# Reading an antibody interface on a bacterial stress response protein

A lysine on a target loop, meeting acidic side chains from the antibody's light chain, is the landmark of this site. The target is a stress response protein from Enterobacteriaceae, and the binder is an antibody Fv.

Target: MQKKMTVDFANTMHDGASVSLRGNLISHKGEDRYVFRDKSGEINVVIPAAVFDGREVQPDQMINISGSLDKKSAPAVVRVTHLQK

Starting design: VH: DVQLQESGPSLVKPSQTLSLTCSVTGDSIREHGNSWIRKFPGNRLEYMGYVSYTGSTKYNPSLKSRISITRDTSKNQYYLDLNSVTTEDTATYYCANNYLEYWGQGTLVTVSA VL: DIVLTQSPATLSVTPGNSVSLSCRASQSIDKALHWYQQKSHESPRLLIKFASKLASGIPSRFSGSGSGTDFTLSINSVETEDFGMYFCQQSEEGLTTFGGGTKLEIK

All structures and binding outcomes here are computed, not measured. Numbering runs sequentially along each chain. H: and L: mark the binder's heavy and light chains, and unprefixed residues are the target's.

Initially, L:D30 and L:E92 meet that lysine, K39, while L:F50 lies across R37 and K39–E42. H:Y53 covers the L25–H28 strand and P59. The starting design is our first lead.

## 1. H:H32→Y and L:K53→L

Would binding suffer with these swaps?

Prediction: Yes, severely. No reliable pose emerges. H:H32 only brushes S27 and K29, whereas L:K53 forms a salt bridge with D8 that leucine cannot make. Either swap could be responsible.

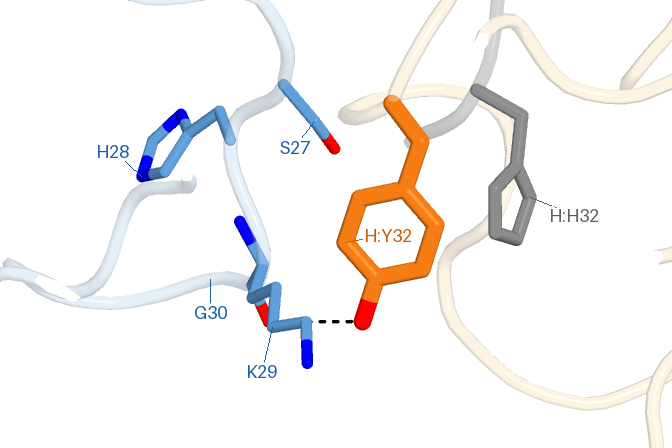
H:H32→Y near S27, H28 and K29, with the old side chain gray, the new orange and target residues blue. These views use one predicted model apiece and draw its polar contacts as dashes; the text follows the consensus of the predictions, so the two can differ.

## 2. L:I29→V and L:F50→L

Would this variant beat the current lead?

Prediction: Probably not; it falls far short, without a dependable pose. L:I29 has no lasting target contact. Leucine may cover the K39 loop less well than L:F50's flat ring, though the swaps are not separated.

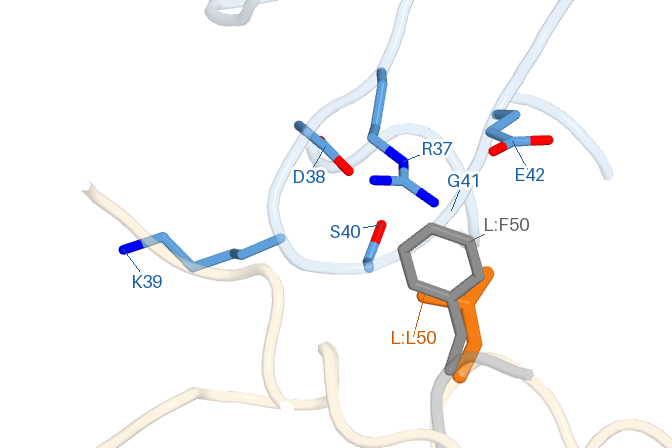
L:F50→L beside R37–E42, laid onto the earlier pose.

## 3. H:E31→N and L:A32→S

Does this variant retain, exceed or fall short of the lead's binding?

Prediction: It falls short, and its placement is uncertain. H:E31 makes a backbone hydrogen bond to S27, and L:A32 grazes K39. These contacts do not explain the decline.

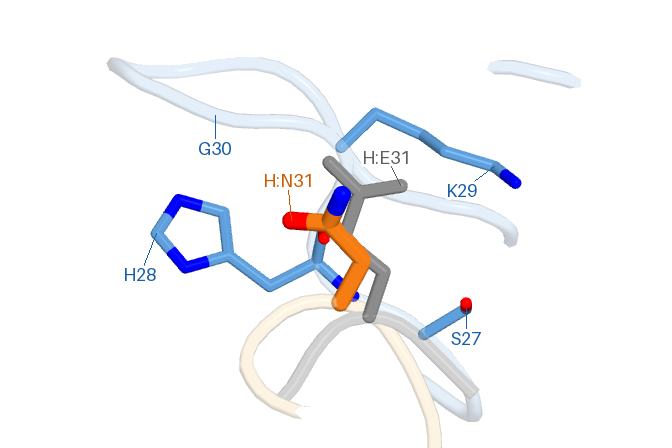
H:E31→N beside S27–G30.

## 4. H:S56→G and L:F50→W

Is this pair favourable for binding?

Prediction: No, strongly unfavourable, with no trustworthy pose. H:S56 sits lightly against Q58 and P59. Glycine could loosen CDR-H2, or tryptophan could be too bulky for phenylalanine's place along the K39 loop.

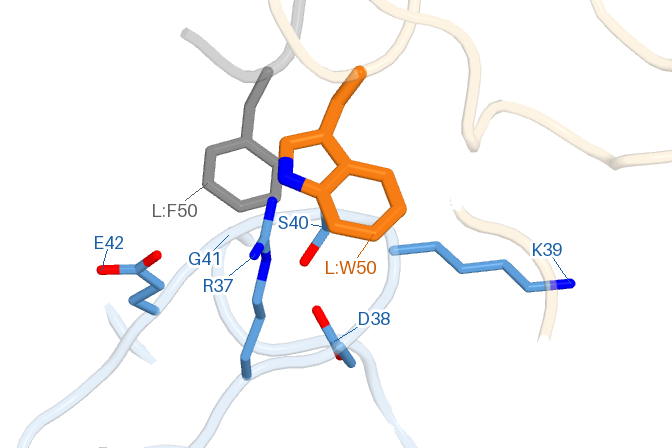
L:F50→W beside R37–E42.

## 5. H:Y53→D

Is this a stronger or weaker candidate?

Prediction: Much weaker, it seems, and the pose becomes unreliable. A small, charged aspartate probably cannot replace the broad ring that CDR-H2 lays against L25–H28 and P59.

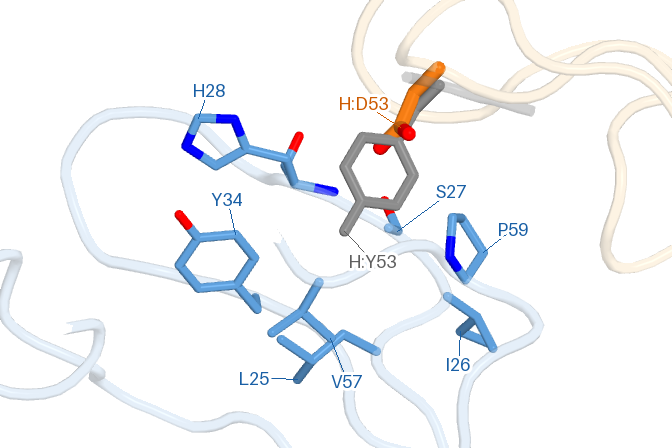
H:Y53→D near L25–H28 and P59, laid onto the earlier pose.

## 6. H:S52→I and L:K49→T

Would these swaps compromise the binder's hold?

Prediction: Yes, badly, leaving no credible pose. H:S52 rests on P59, where branched isoleucine may crowd. Threonine also removes a framework charge at the edge of E42, so blame stays unassigned.

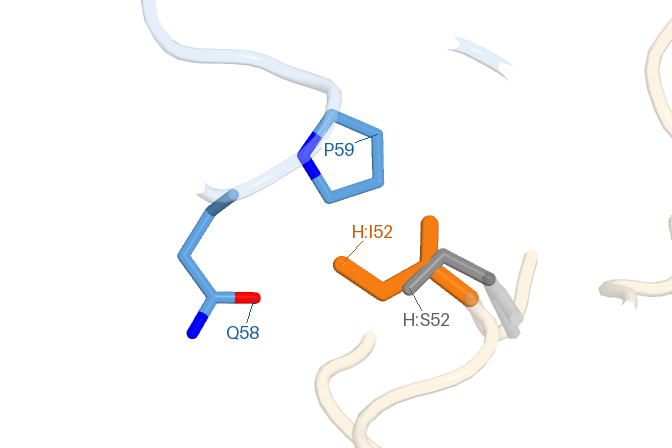
H:S52→I near Q58 and P59, laid onto the earlier pose.

## 7. H:N98→W and L:E92→W

Would binding suffer with two new tryptophans?

Prediction: Yes, and the pose is unsettled. H:N98 in CDR-H3 only skims I26, but L:E92 forms a salt bridge with K39. Lost charge pairing or added bulk could explain the drop.

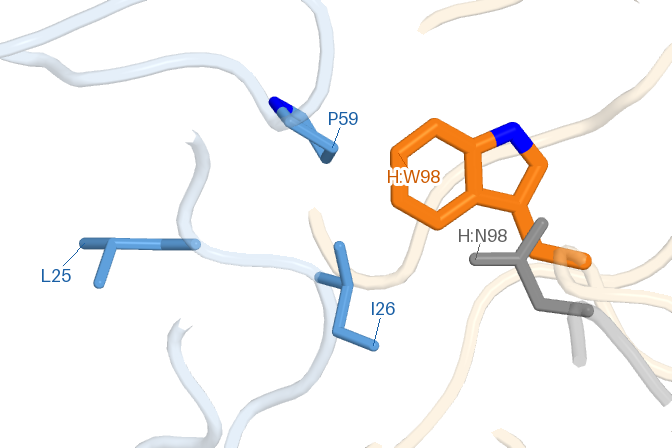
H:N98→W near L25, I26 and P59.

## 8. H:E31→F and H:Y53→T

Would this variant outdo the lead?

Prediction: Probably not; it trails far behind, with no convincing pose. Losing the tyrosine's packing along the strand is a plausible cause, although phenylalanine beside S27 may contribute.

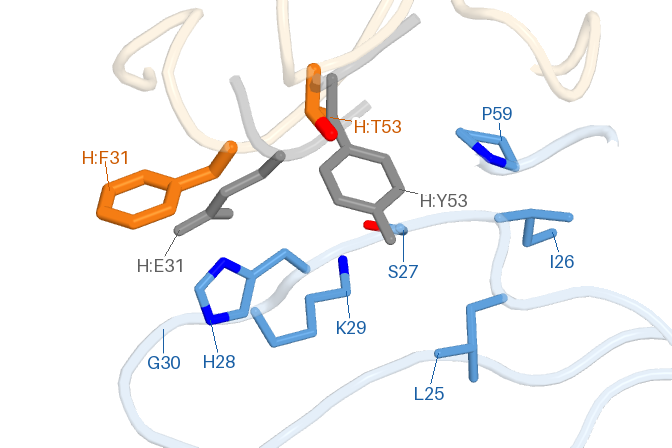
H:Y53→T and H:E31→F near L25–G30 and P59, laid onto the earlier pose.

## 9. H and L kept apart from L:K49→R

Does this swap retain, exceed or fall short of the lead's binding?

Prediction: It falls far short and yields no reliable pose. This framework lysine scarcely reaches E42, and arginine keeps its charge. The contacts leave so large a loss unexplained.

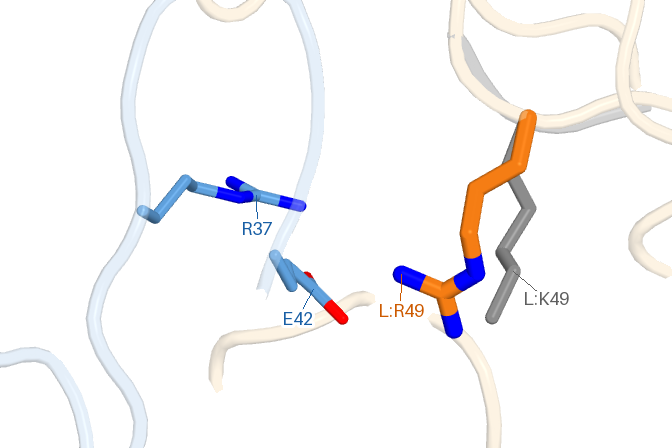
L:K49→R near R37 and E42, laid onto the earlier pose.

## 10. H:T54→K

Is lysine a favourable change here?

Prediction: No, unfavourable, and the placement is doubtful. Threonine in CDR-H2 hydrogen-bonds to Q58, a bond that a long, flexible lysine may be unable to reproduce.

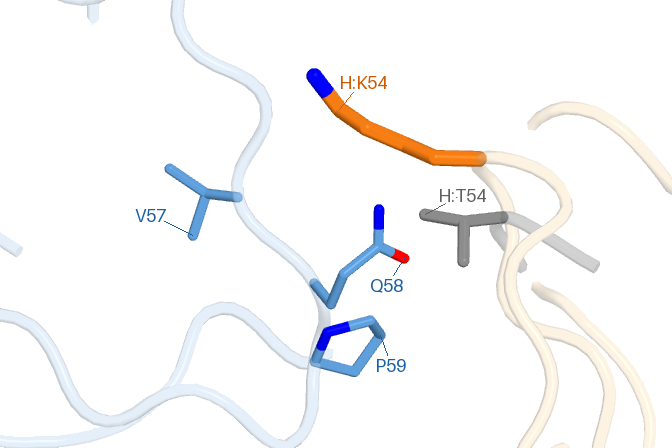
H:T54→K beside V57, Q58 and P59.

## 11. H:Y53→G and H:N98→L

Do these swaps make a stronger or weaker candidate?

Prediction: Far weaker, it seems, with no settled pose. Glycine removes the entire side chain covering L25–H28. That probably matters more than altering H:N98's light touch on I26, but neither is isolated here.

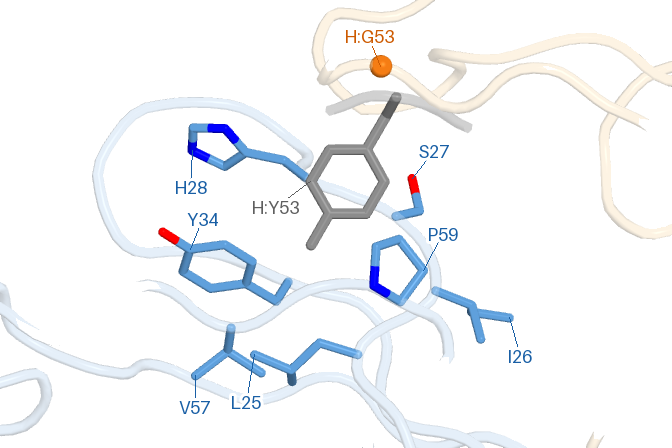
H:Y53→G near L25–H28 and P59, laid onto the earlier pose.

## 12. H:Y53→Q

Would glutamine compromise the hold?

Prediction: Yes, severely, and no dependable pose remains. Glutamine is neutral and longer than aspartate, yet fares poorly too. This suggests that the strand and P59 need the ring's broad surface.

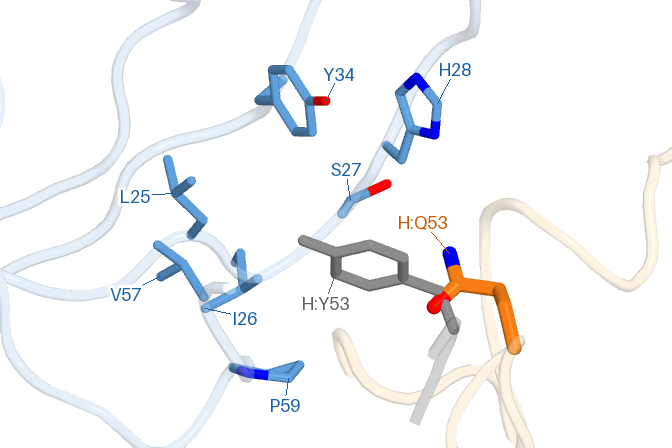
H:Y53→Q near L25–H28 and P59, laid onto the earlier pose.

## 13. L:D30→E

Would binding suffer with the longer acid?

Prediction: No, it improves, making this the current lead. Both side chains lie against K39 from CDR-L1, and elsewhere H:H32 gains a hydrogen bond to K29. The extra reach may let the whole Fv settle better.

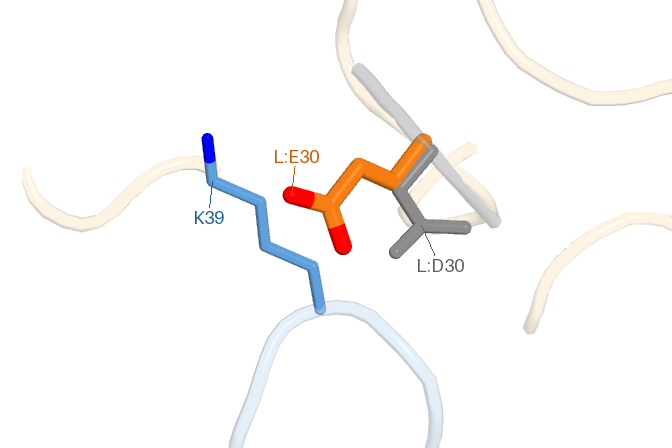
L:D30→E beside K39.

## 14. H:Y99→L and L:F50→M

Would this variant beat the current lead?

Prediction: Probably not; it falls far short and has no trustworthy pose. Two aromatic contacts change together, H:Y99 on I26 and L:F50 along the K39 loop. Flexible methionine may be a poor substitute for the latter ring, but either swap could matter.

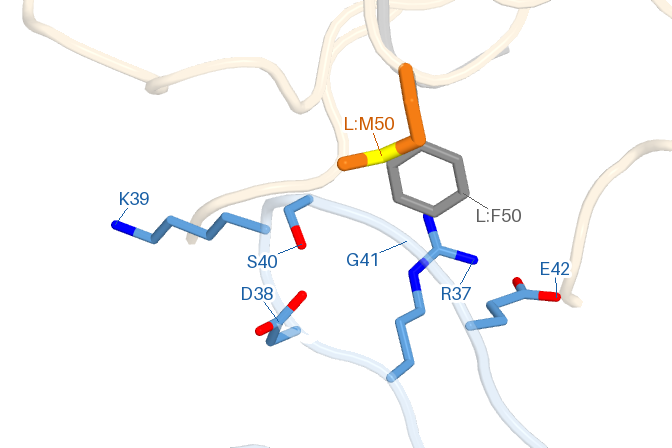
L:F50→M beside R37–E42, laid onto the earlier pose.

## 15. H:G33→I and L:K31→R

Does this pair retain, exceed or fall short of the lead's binding?

Prediction: It exceeds it and becomes the current lead. Where glycine had no steady contact, H:I33 meets I26 and P59, plausibly filling a hydrophobic gap. L:R31 gives up lysine's salt bridge with D8 and only grazes K39 and S40.

Elsewhere, H:E31 gains a salt bridge with K29, and H:Y53 gains packing and a backbone hydrogen bond at L25. The H:H32 bond to K29 and H:T54's packing on P59 disappear. Credit belongs to the pair.

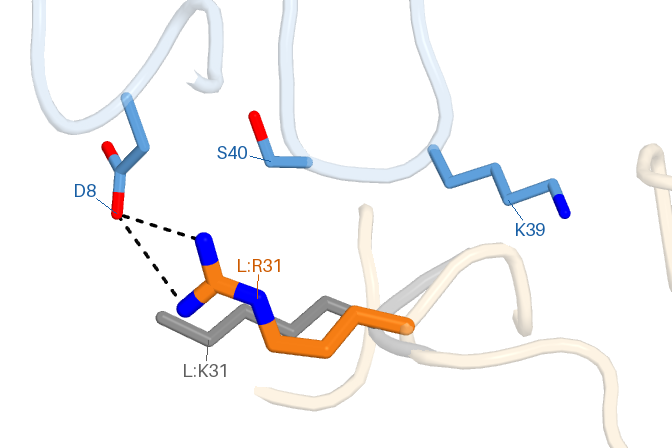
L:K31→R near D8, K39 and S40.

## 16. H:S56→P

Is proline favourable here?

Prediction: No, strongly unfavourable. In the current lead, serine hydrogen-bonds to Q58; proline merely rests against it, and the H:E31 salt bridge with K29 also goes. Lacking a donor and stiffening the backbone, proline may shift CDR-H2.

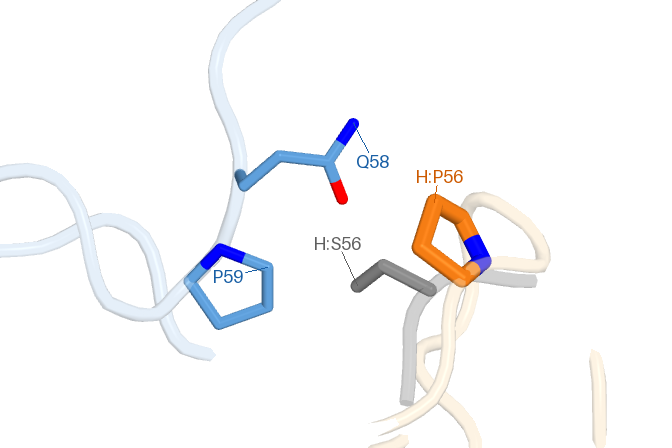
H:S56→P near Q58 and P59.

## 17. H:E31→K and H:Y99→A

Is this variant a stronger or weaker candidate?

Prediction: Stronger, it seems, so both swaps stay. H:K31 loses the K29 salt bridge but keeps the backbone hydrogen bonds with S27 and H28 and the packing on H28 and K29. H:A99 gives up tyrosine's packing on I26 and R37, only brushing R37 and E42.

Meanwhile, L:R31 gains a backbone-to-backbone hydrogen bond with K39. Removing bulk may let the light chain sit closer, though neither swap is tested alone.

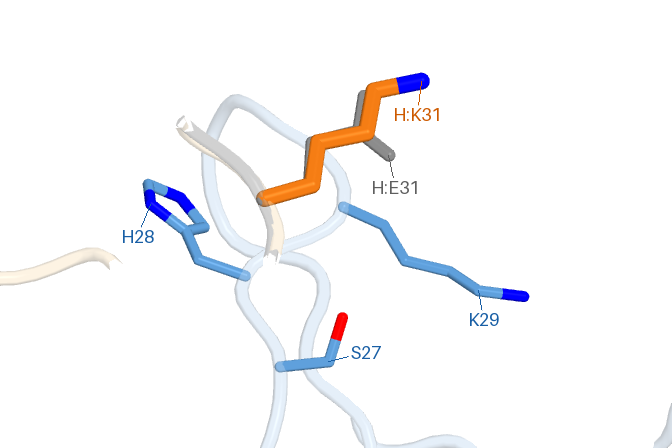
H:E31→K beside S27, H28 and K29.

## What does this target want?

The best design carries H:E31→K, H:G33→I, H:Y99→A, L:D30→E and L:K31→R. Its predicted binding is far better than the start's, and its interface is modelled with confidence.

Final design: VH: DVQLQESGPSLVKPSQTLSLTCSVTGDSIRKHINSWIRKFPGNRLEYMGYVSYTGSTKYNPSLKSRISITRDTSKNQYYLDLNSVTTEDTATYYCANNALEYWGQGTLVTVSA VL: DIVLTQSPATLSVTPGNSVSLSCRASQSIERALHWYQQKSHESPRLLIKFASKLASGIPSRFSGSGSGTDFTLSINSVETEDFGMYFCQQSEEGLTTFGGGTKLEIK

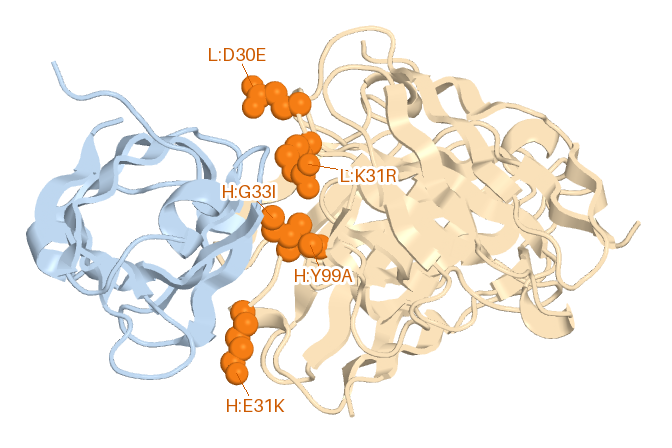
The final complex, with the target pale blue, the binder pale orange and changed side chains as orange spheres.

On the heavy chain, the predictions favor tyrosine at H:53 across L25–H28 and P59, with hydrophobic H:I33 against I26 and P59. Small residues line the neighbouring loop: H:S52 meets P59, while H:T54 and H:S56 hydrogen-bond to Q58. H:K58 pairs with D60. At H:31, backbone bonds to the strand persist without an acidic side chain.

On the light chain, they favor glutamates at L:30 and L:92 around K39, whose backbone bonds with L:R31 and L:A32. L:H34 hydrogen-bonds to R37, and L:K53 pairs with D8. Phenylalanine seems suited to L:50, although its replacements always come with a second swap.

The predictions argue most directly against trading H:Y53 for a smaller polar residue, and against lysine at H:54, proline at H:56 and arginine at L:49.